# Varying a helical minibinder against eukaryotic translation initiation factor 5

A helix-borne tyrosine, able both to pack against other side chains and to form hydrogen bonds, marks this site on eukaryotic translation initiation factor 5 from Adineta steineri. Nearby lie phenylalanines, charged residues and a cysteine-rich loop.

Target sequence: MPKLLAKVEGTGNGIKTVIVNASAIAKALSRPTTYVTKFFGCELGAQVQMNAKDDRYIVNGSHDCEKLQNLLDAFIKRFVLCPNCDNPETRLVCLVL

Starting binder, 63 residues: SYAREILRGYIEMGEKFARRYDGDKMRELRALIREARRALAGGASVREMQRLGPKIMDYIVQN

In silico complex, binder last:
Amino acid sequence: MPKLLAKVEGTGNGIKTVIVNASAIAKALSRPTTYVTKFFGCELGAQVQMNAKDDRYIVNGSHDCEKLQNLLDAFIKRFVLCPNCDNPETRLVCLVL
Amino acid sequence: SYAREILRGYIEMGEKFARRYDGDKMRELRALIREARRALAGGASVREMQRLGPKIMDYIVQN
């Protein structure tokens, strides 16, 4: 799975964090990019902007990559990994969505 | 089972999201959550649980 890459854009009240490789991450997890992005927004209390046509996925506010990576790990544990096994290989067997 | 744990995760996320808002905006979400909780309690099929989880998340994504 690719490492999360984020870039903070803008200043002041318009500051936002672009998840540069959101679609690549979602593809590796076999989950909709919108689910991953909205999960970040819900956990951070931030609005998100999602444009699949332009492949832009944005969380409002300034958030560093470490924080976002920790949230991604939480998403994976809760919604992607089988609760009976943490082995990444068994994720393919447990993904019956 | 795996399907049950995934649905429970969606329910928890839905409840967290709904708590951020007041009023009728979240009425439909709360109804979906209630339906999902009944499915867990009543031993719903894997297919039904797999249908309900994404409905909750789709609502959250749209709002």

All structures and outcomes here are a model's predictions, unverified by experiment. Each variant was made from, and compared with, the best design so far, called the reference.

## 1. Y2R, I6M and V61D

In the binder's first helix, Tyr2 lay against the target's Leu81, Cys82, Pro83 and Cys94 and hydrogen-bonded to the Val80 backbone, while Ile6 touched Phe79. In the third helix, Val61 contacted target Thr34, Tyr35 and Lys38. The predicted effect of changing all three was unfavorable for binding. The model could not place the variant reliably, and no single change could be blamed.

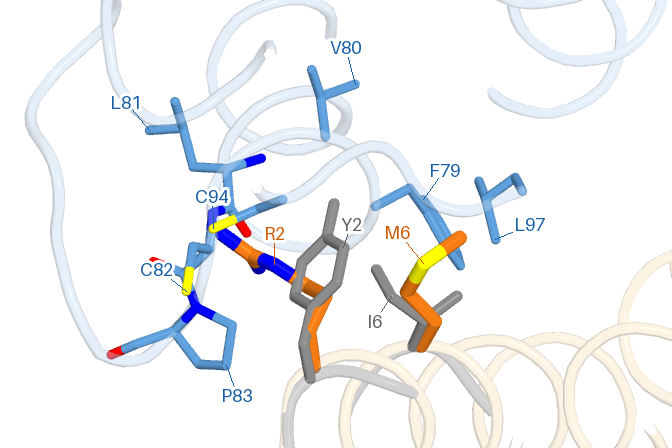
Y2R and I6M laid onto the reference pose near target Phe79, Leu81 and Pro83, with old side chains gray, new ones orange and target residues blue. Only one of the repeated predictions is pictured each time, with dashes for its possible hydrogen bonds; the text counts only contacts that most of the models share.

## 2. Y10F

Binder Tyr10, in the first helix, rested on target Phe79. Y10F left predicted potency about the same. Phenylalanine kept that contact and reached Tyr35, suggesting that the hydroxyl was dispensable.

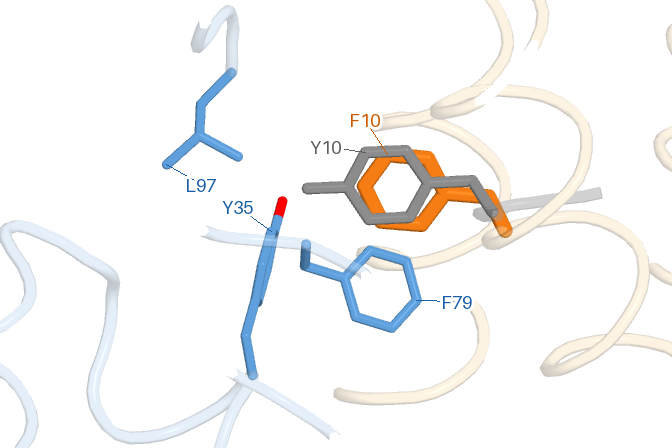
Y10F with target Tyr35 and Phe79.

## 3. R20N

Late in the first helix, binder Arg20 only grazed target Gly45 and Ala46. Modelling R20N suggested unchanged binding. Asparagine found no lasting partner, but there had apparently been little to lose.

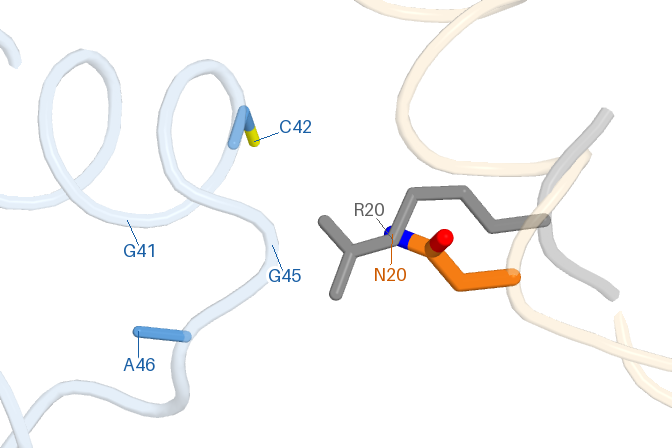
R20N near target Gly45 and Ala46.

## 4. Y2R

This time binder Tyr2, lying along the target's cysteine-rich loop, was changed alone. The computed effect on binding was neutral. Arginine touched Pro83 and hydrogen-bonded to the Leu81 backbone, perhaps compensating for the lost ring.

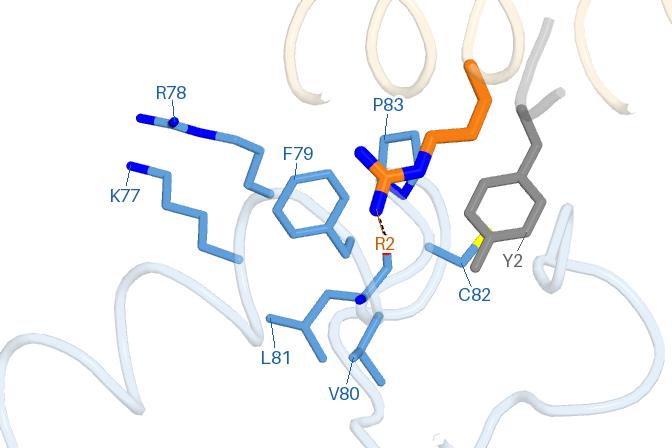
Y2R with target Leu81, Cys82 and Pro83.

## 5. Y2F, E5Y and I6M

Binder Tyr2 met the loop and Ile6 met target Phe79, whereas Glu5, between them, had no stable partner. Together the changes made the binder neither more nor less potent in the prediction. Phe2 lost the backbone hydrogen bond, Tyr5 packed and hydrogen-bonded with target Arg78, and Met6 stayed on Phe79, so gains and losses may have cancelled.

With Y2R and I6M each tolerated in another setting, V61D became the likeliest suspect in the first variant, since it put a charge where valine had packed.

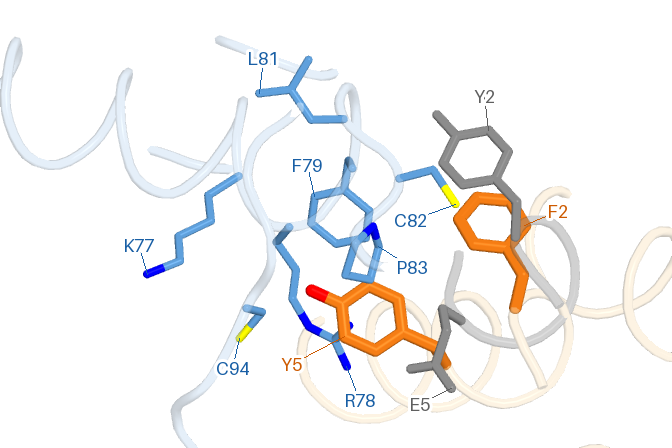
Y2F and E5Y with target Arg78, Cys82 and Pro83.

## 6. P54H

Binder Pro54, in the third helix, made a backbone hydrogen bond to target Tyr35. Modelling P54H suggested much better binding, and the variant became the reference. Histidine packed against Tyr35, and binder Glu5 gained a backbone hydrogen bond to Arg78. An aromatic ring probably suited the tyrosine, and removing proline may also have steadied the helix.

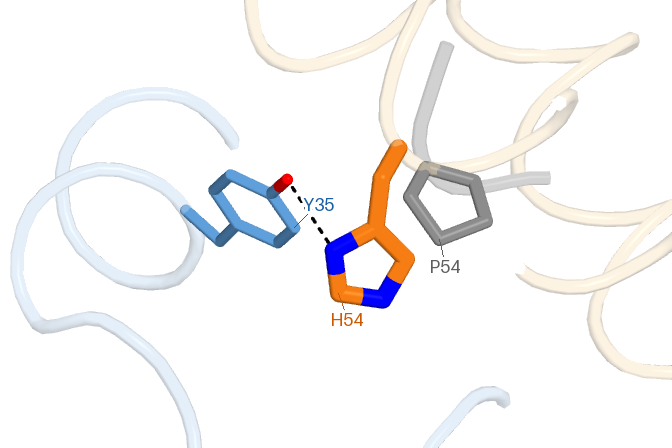
P54H with target Tyr35.

## 7. G9N, V46A and H54F

Binder Gly9, in the first helix, brushed target Arg78 and Phe79. In the third, Val46 had no regular contact and His54 leaned on Tyr35. The combined effect was predicted to be neutral. Asn9 hydrogen-bonded to the Arg78 backbone, Phe54 touched Arg31 and Tyr35, and Ala46 stayed uninvolved. Losses elsewhere, including binder Glu12's salt bridge to Arg78, may have offset the gains.

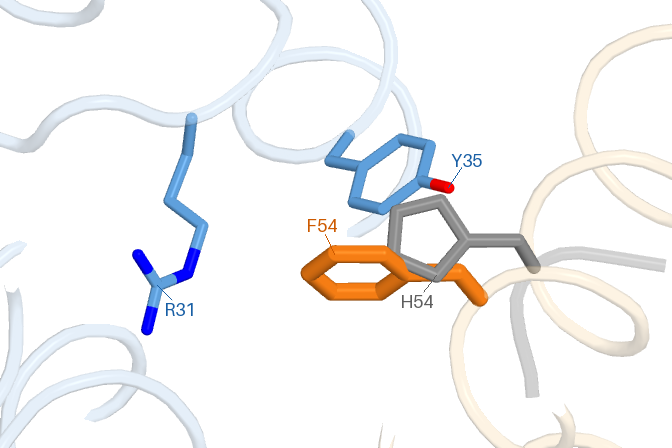
H54F with target Arg31 and Tyr35.

## 8. Y2Q and G9N

Binder Tyr2 now spread across the target's loop and hydrogen-bonded to Arg31 and the Val80 backbone, while Gly9 still skimmed Arg78 and Phe79. The pair raised predicted potency and was carried forward.

The binder shifted, with Gln2 touching Leu81 and hydrogen-bonding to the Cys82 backbone. Asn9 packed against Arg78 and Phe79 and again bonded to the Arg78 backbone. Because G9N had also appeared in a neutral variant, the gain may have depended on the combination.

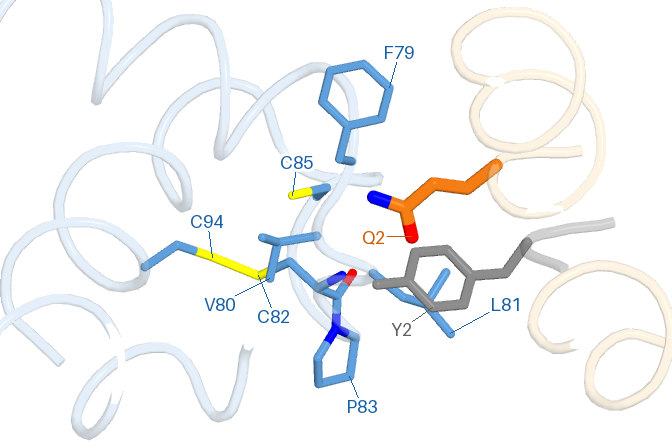
Y2Q with target Leu81, Cys82 and Pro83.

## 9. Y21N

Binder Tyr21 sat in a loop without sustained target contact. Modelling Y21N suggested better binding, and the change was kept. Asparagine made no contact either. Binder Arg20 gained a hydrogen bond to the target's Cys42 backbone, but Gln2 and Ile6 left Leu81, so the contacts offered no clear explanation.

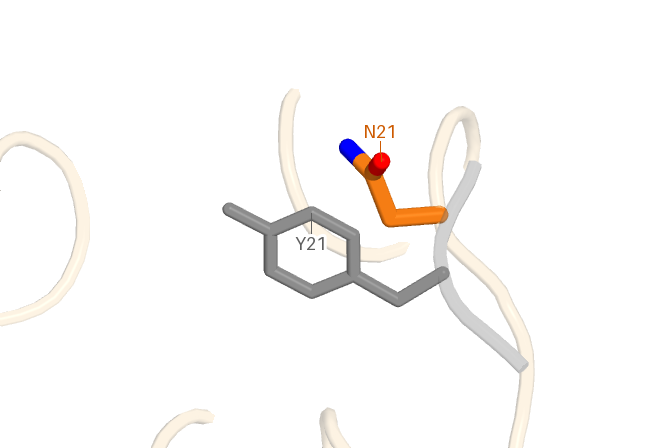
Y21N, with no target residue close enough to draw.

## 10. I60K

Binder Ile60, late in the third helix, packed against target Lys38. The predicted effect of I60K was strongly unfavorable, and no trustworthy pose emerged. Isoleucine probably suited the hydrocarbon stem of Lys38, whereas a second lysine would bring like charges together.

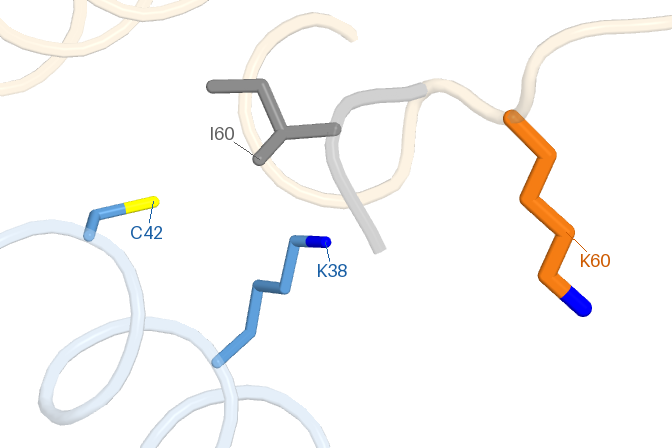
I60K laid onto the reference pose near target Lys38 and Cys42.

## 11. I6Q

Binder Ile6 rested on target Phe79. I6Q rendered the binder less potent in the model. Glutamine still touched Phe79, reached Cys94 and added a hydrogen bond to the Phe79 backbone. That bond may not have repaid the cost of placing a polar group where isoleucine, or earlier methionine, had fitted.

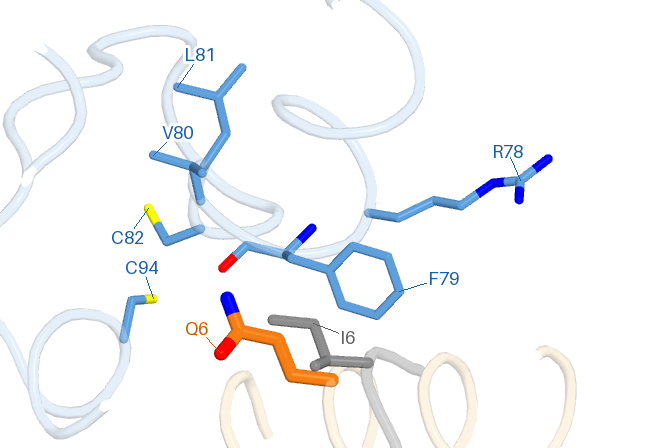
I6Q with target Phe79 and Cys94.

## 12. Q2P, M57Q and I60V

Binder Gln2 touched target Cys82 and Pro83. In the third helix, Met57 lay on Tyr35 and Lys38, and Ile60 on Lys38. Modelling the three changes suggested much poorer binding, with no dependable placement. Weaker nonpolar packing around Lys38 was a plausible cause, though the proline could not be excluded.

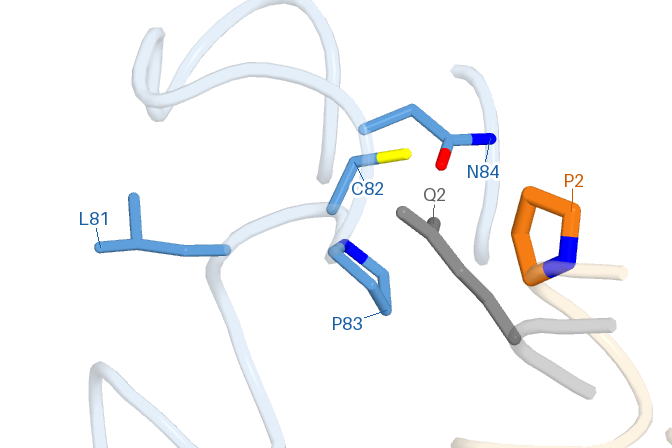
Q2P near target Cys82 and Pro83.

## 13. D58W

Binder Asp58, in the third helix, both hydrogen-bonded to and packed against target Tyr35. The computed effect of D58W was unfavorable for binding. Tryptophan hardly reached Tyr35, and although binder His54 gained a hydrogen bond there, the small acceptor seemed to serve better than a bulky ring.

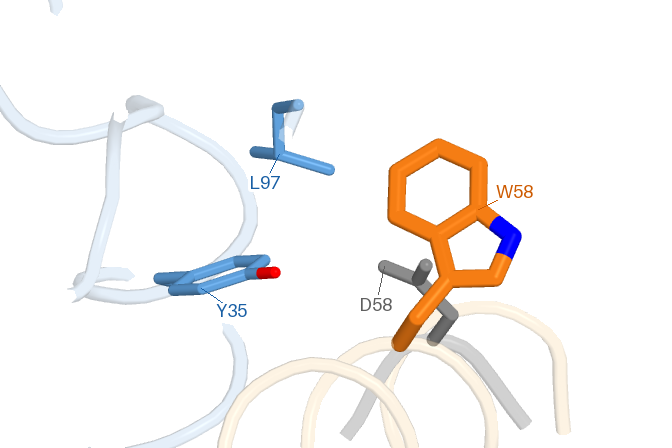
D58W with target Tyr35 and Leu97.

## 14. H54Y

Binder His54 held a backbone hydrogen bond to target Tyr35. H54Y left predicted potency essentially unchanged. Tyrosine kept the bond and packed on Tyr35, consistent with this position accepting several aromatic rings.

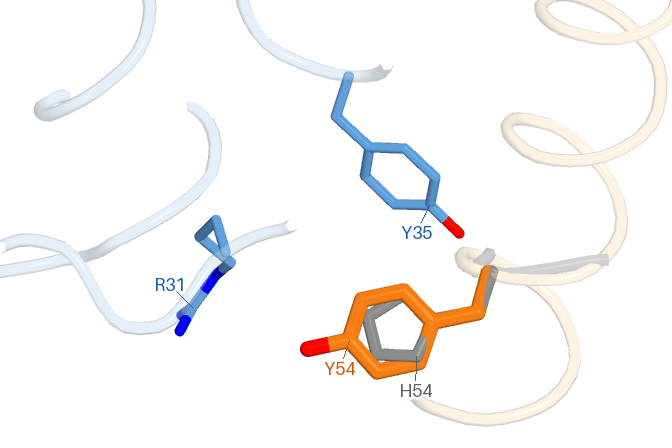
H54Y with target Arg31 and Tyr35.

## 15. M13W and Q50L

Binder Met13, midway along the first helix, nestled against target Phe39, Cys42 and Phe79, while Gln50, in the third, had no persistent contact. Modelling the pair suggested far poorer binding. Trp13 kept those neighbors and hydrogen-bonded to Glu43, Leu50 grazed Leu81, and the binder moved. Tryptophan may have been too large, although it was never tried alone.

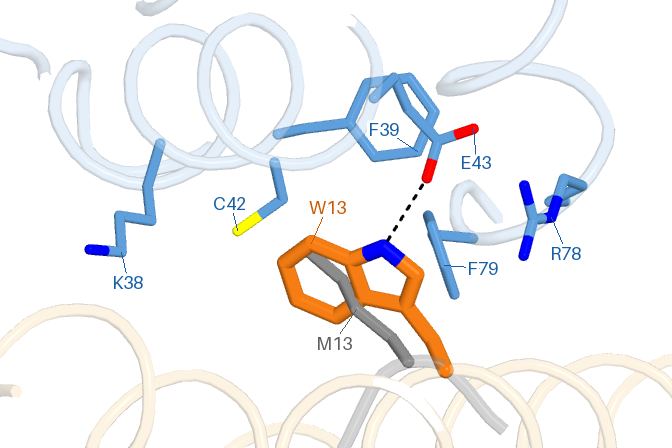
M13W with target Phe39, Cys42, Glu43 and Phe79.

## 16. E5Y, M13L and K16R

Along the binder's first helix, Glu5 lacked a steady partner, Met13 contacted target Phe39, Cys42 and Phe79, and Lys16 lightly touched Cys42 and Glu43. The predicted effect was favorable, making this variant the reference.

Tyr5 packed on Arg78 and hydrogen-bonded to the Lys77 backbone, and Leu13 retained Phe39 and Cys42. Arg16 formed a salt bridge with Glu43, despite nearing the like-charged Arg78. Any of these could have contributed, and E5Y had previously belonged to a neutral combination.

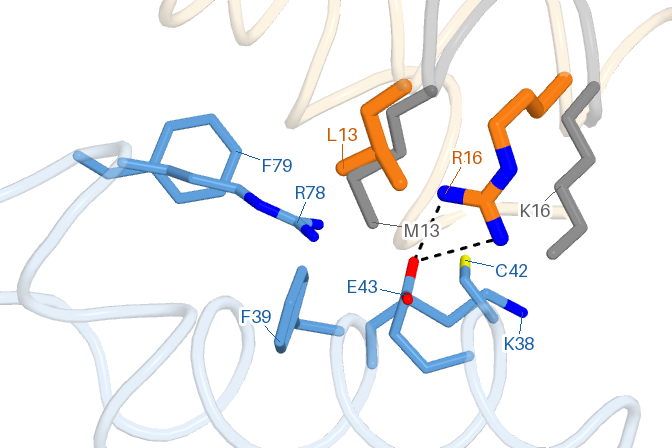
M13L and K16R with target Phe39, Cys42, Glu43 and Arg78.

## 17. E12R

Binder Glu12, in the first helix, no longer had a consistent target partner. E12R made the binder neither more nor less potent in the prediction. Arginine also stayed clear of the target, which probably explained why the charge reversal mattered little.

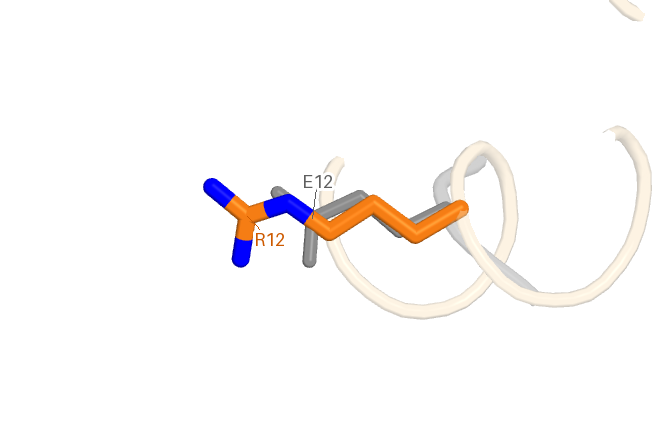
E12R, with no target residue near enough to show.

## What the predictions favor

The best design was variant 16, carrying Y2Q, E5Y, G9N, M13L, K16R, Y21N and P54H. Its interface was confidently modelled, and its predicted binding was far better than that of the start.

Final binder: SQARYILRNYIELGERFARRNDGDKMRELRALIREARRALAGGASVREMQRLGHKIMDYIVQN

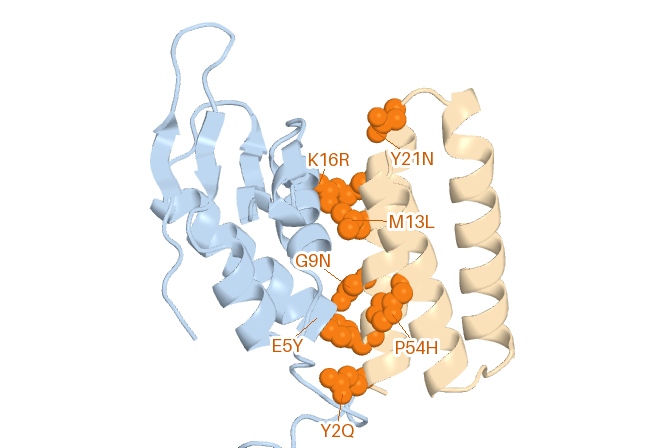
The final complex, with the target pale blue, the binder pale orange and side chains that differ from the start as orange spheres.

Around target Tyr35 and Lys38, the predictions favored an aromatic residue at binder position 54, a small hydrogen-bond acceptor at 58, and nonpolar side chains at 57, 60 and 61. Against target Phe79, Phe39 and Cys42, they favored a nonpolar residue at 6, a ring at 10 and a medium-sized hydrophobic residue at 13. Binder Tyr5 and Asn9 reached the target's Lys77 and Arg78 backbone, and Arg16 paired with Glu43, though each arrived alongside other changes. Binder positions 2, 12 and 20 appeared more tolerant.

The predictions argued against proline at binder position 54, lysine at 60, glutamine at 6 and tryptophan at 58. Less certainly, because these came in combinations, they also discouraged tryptophan at 13 and polar residues at 57 or 61.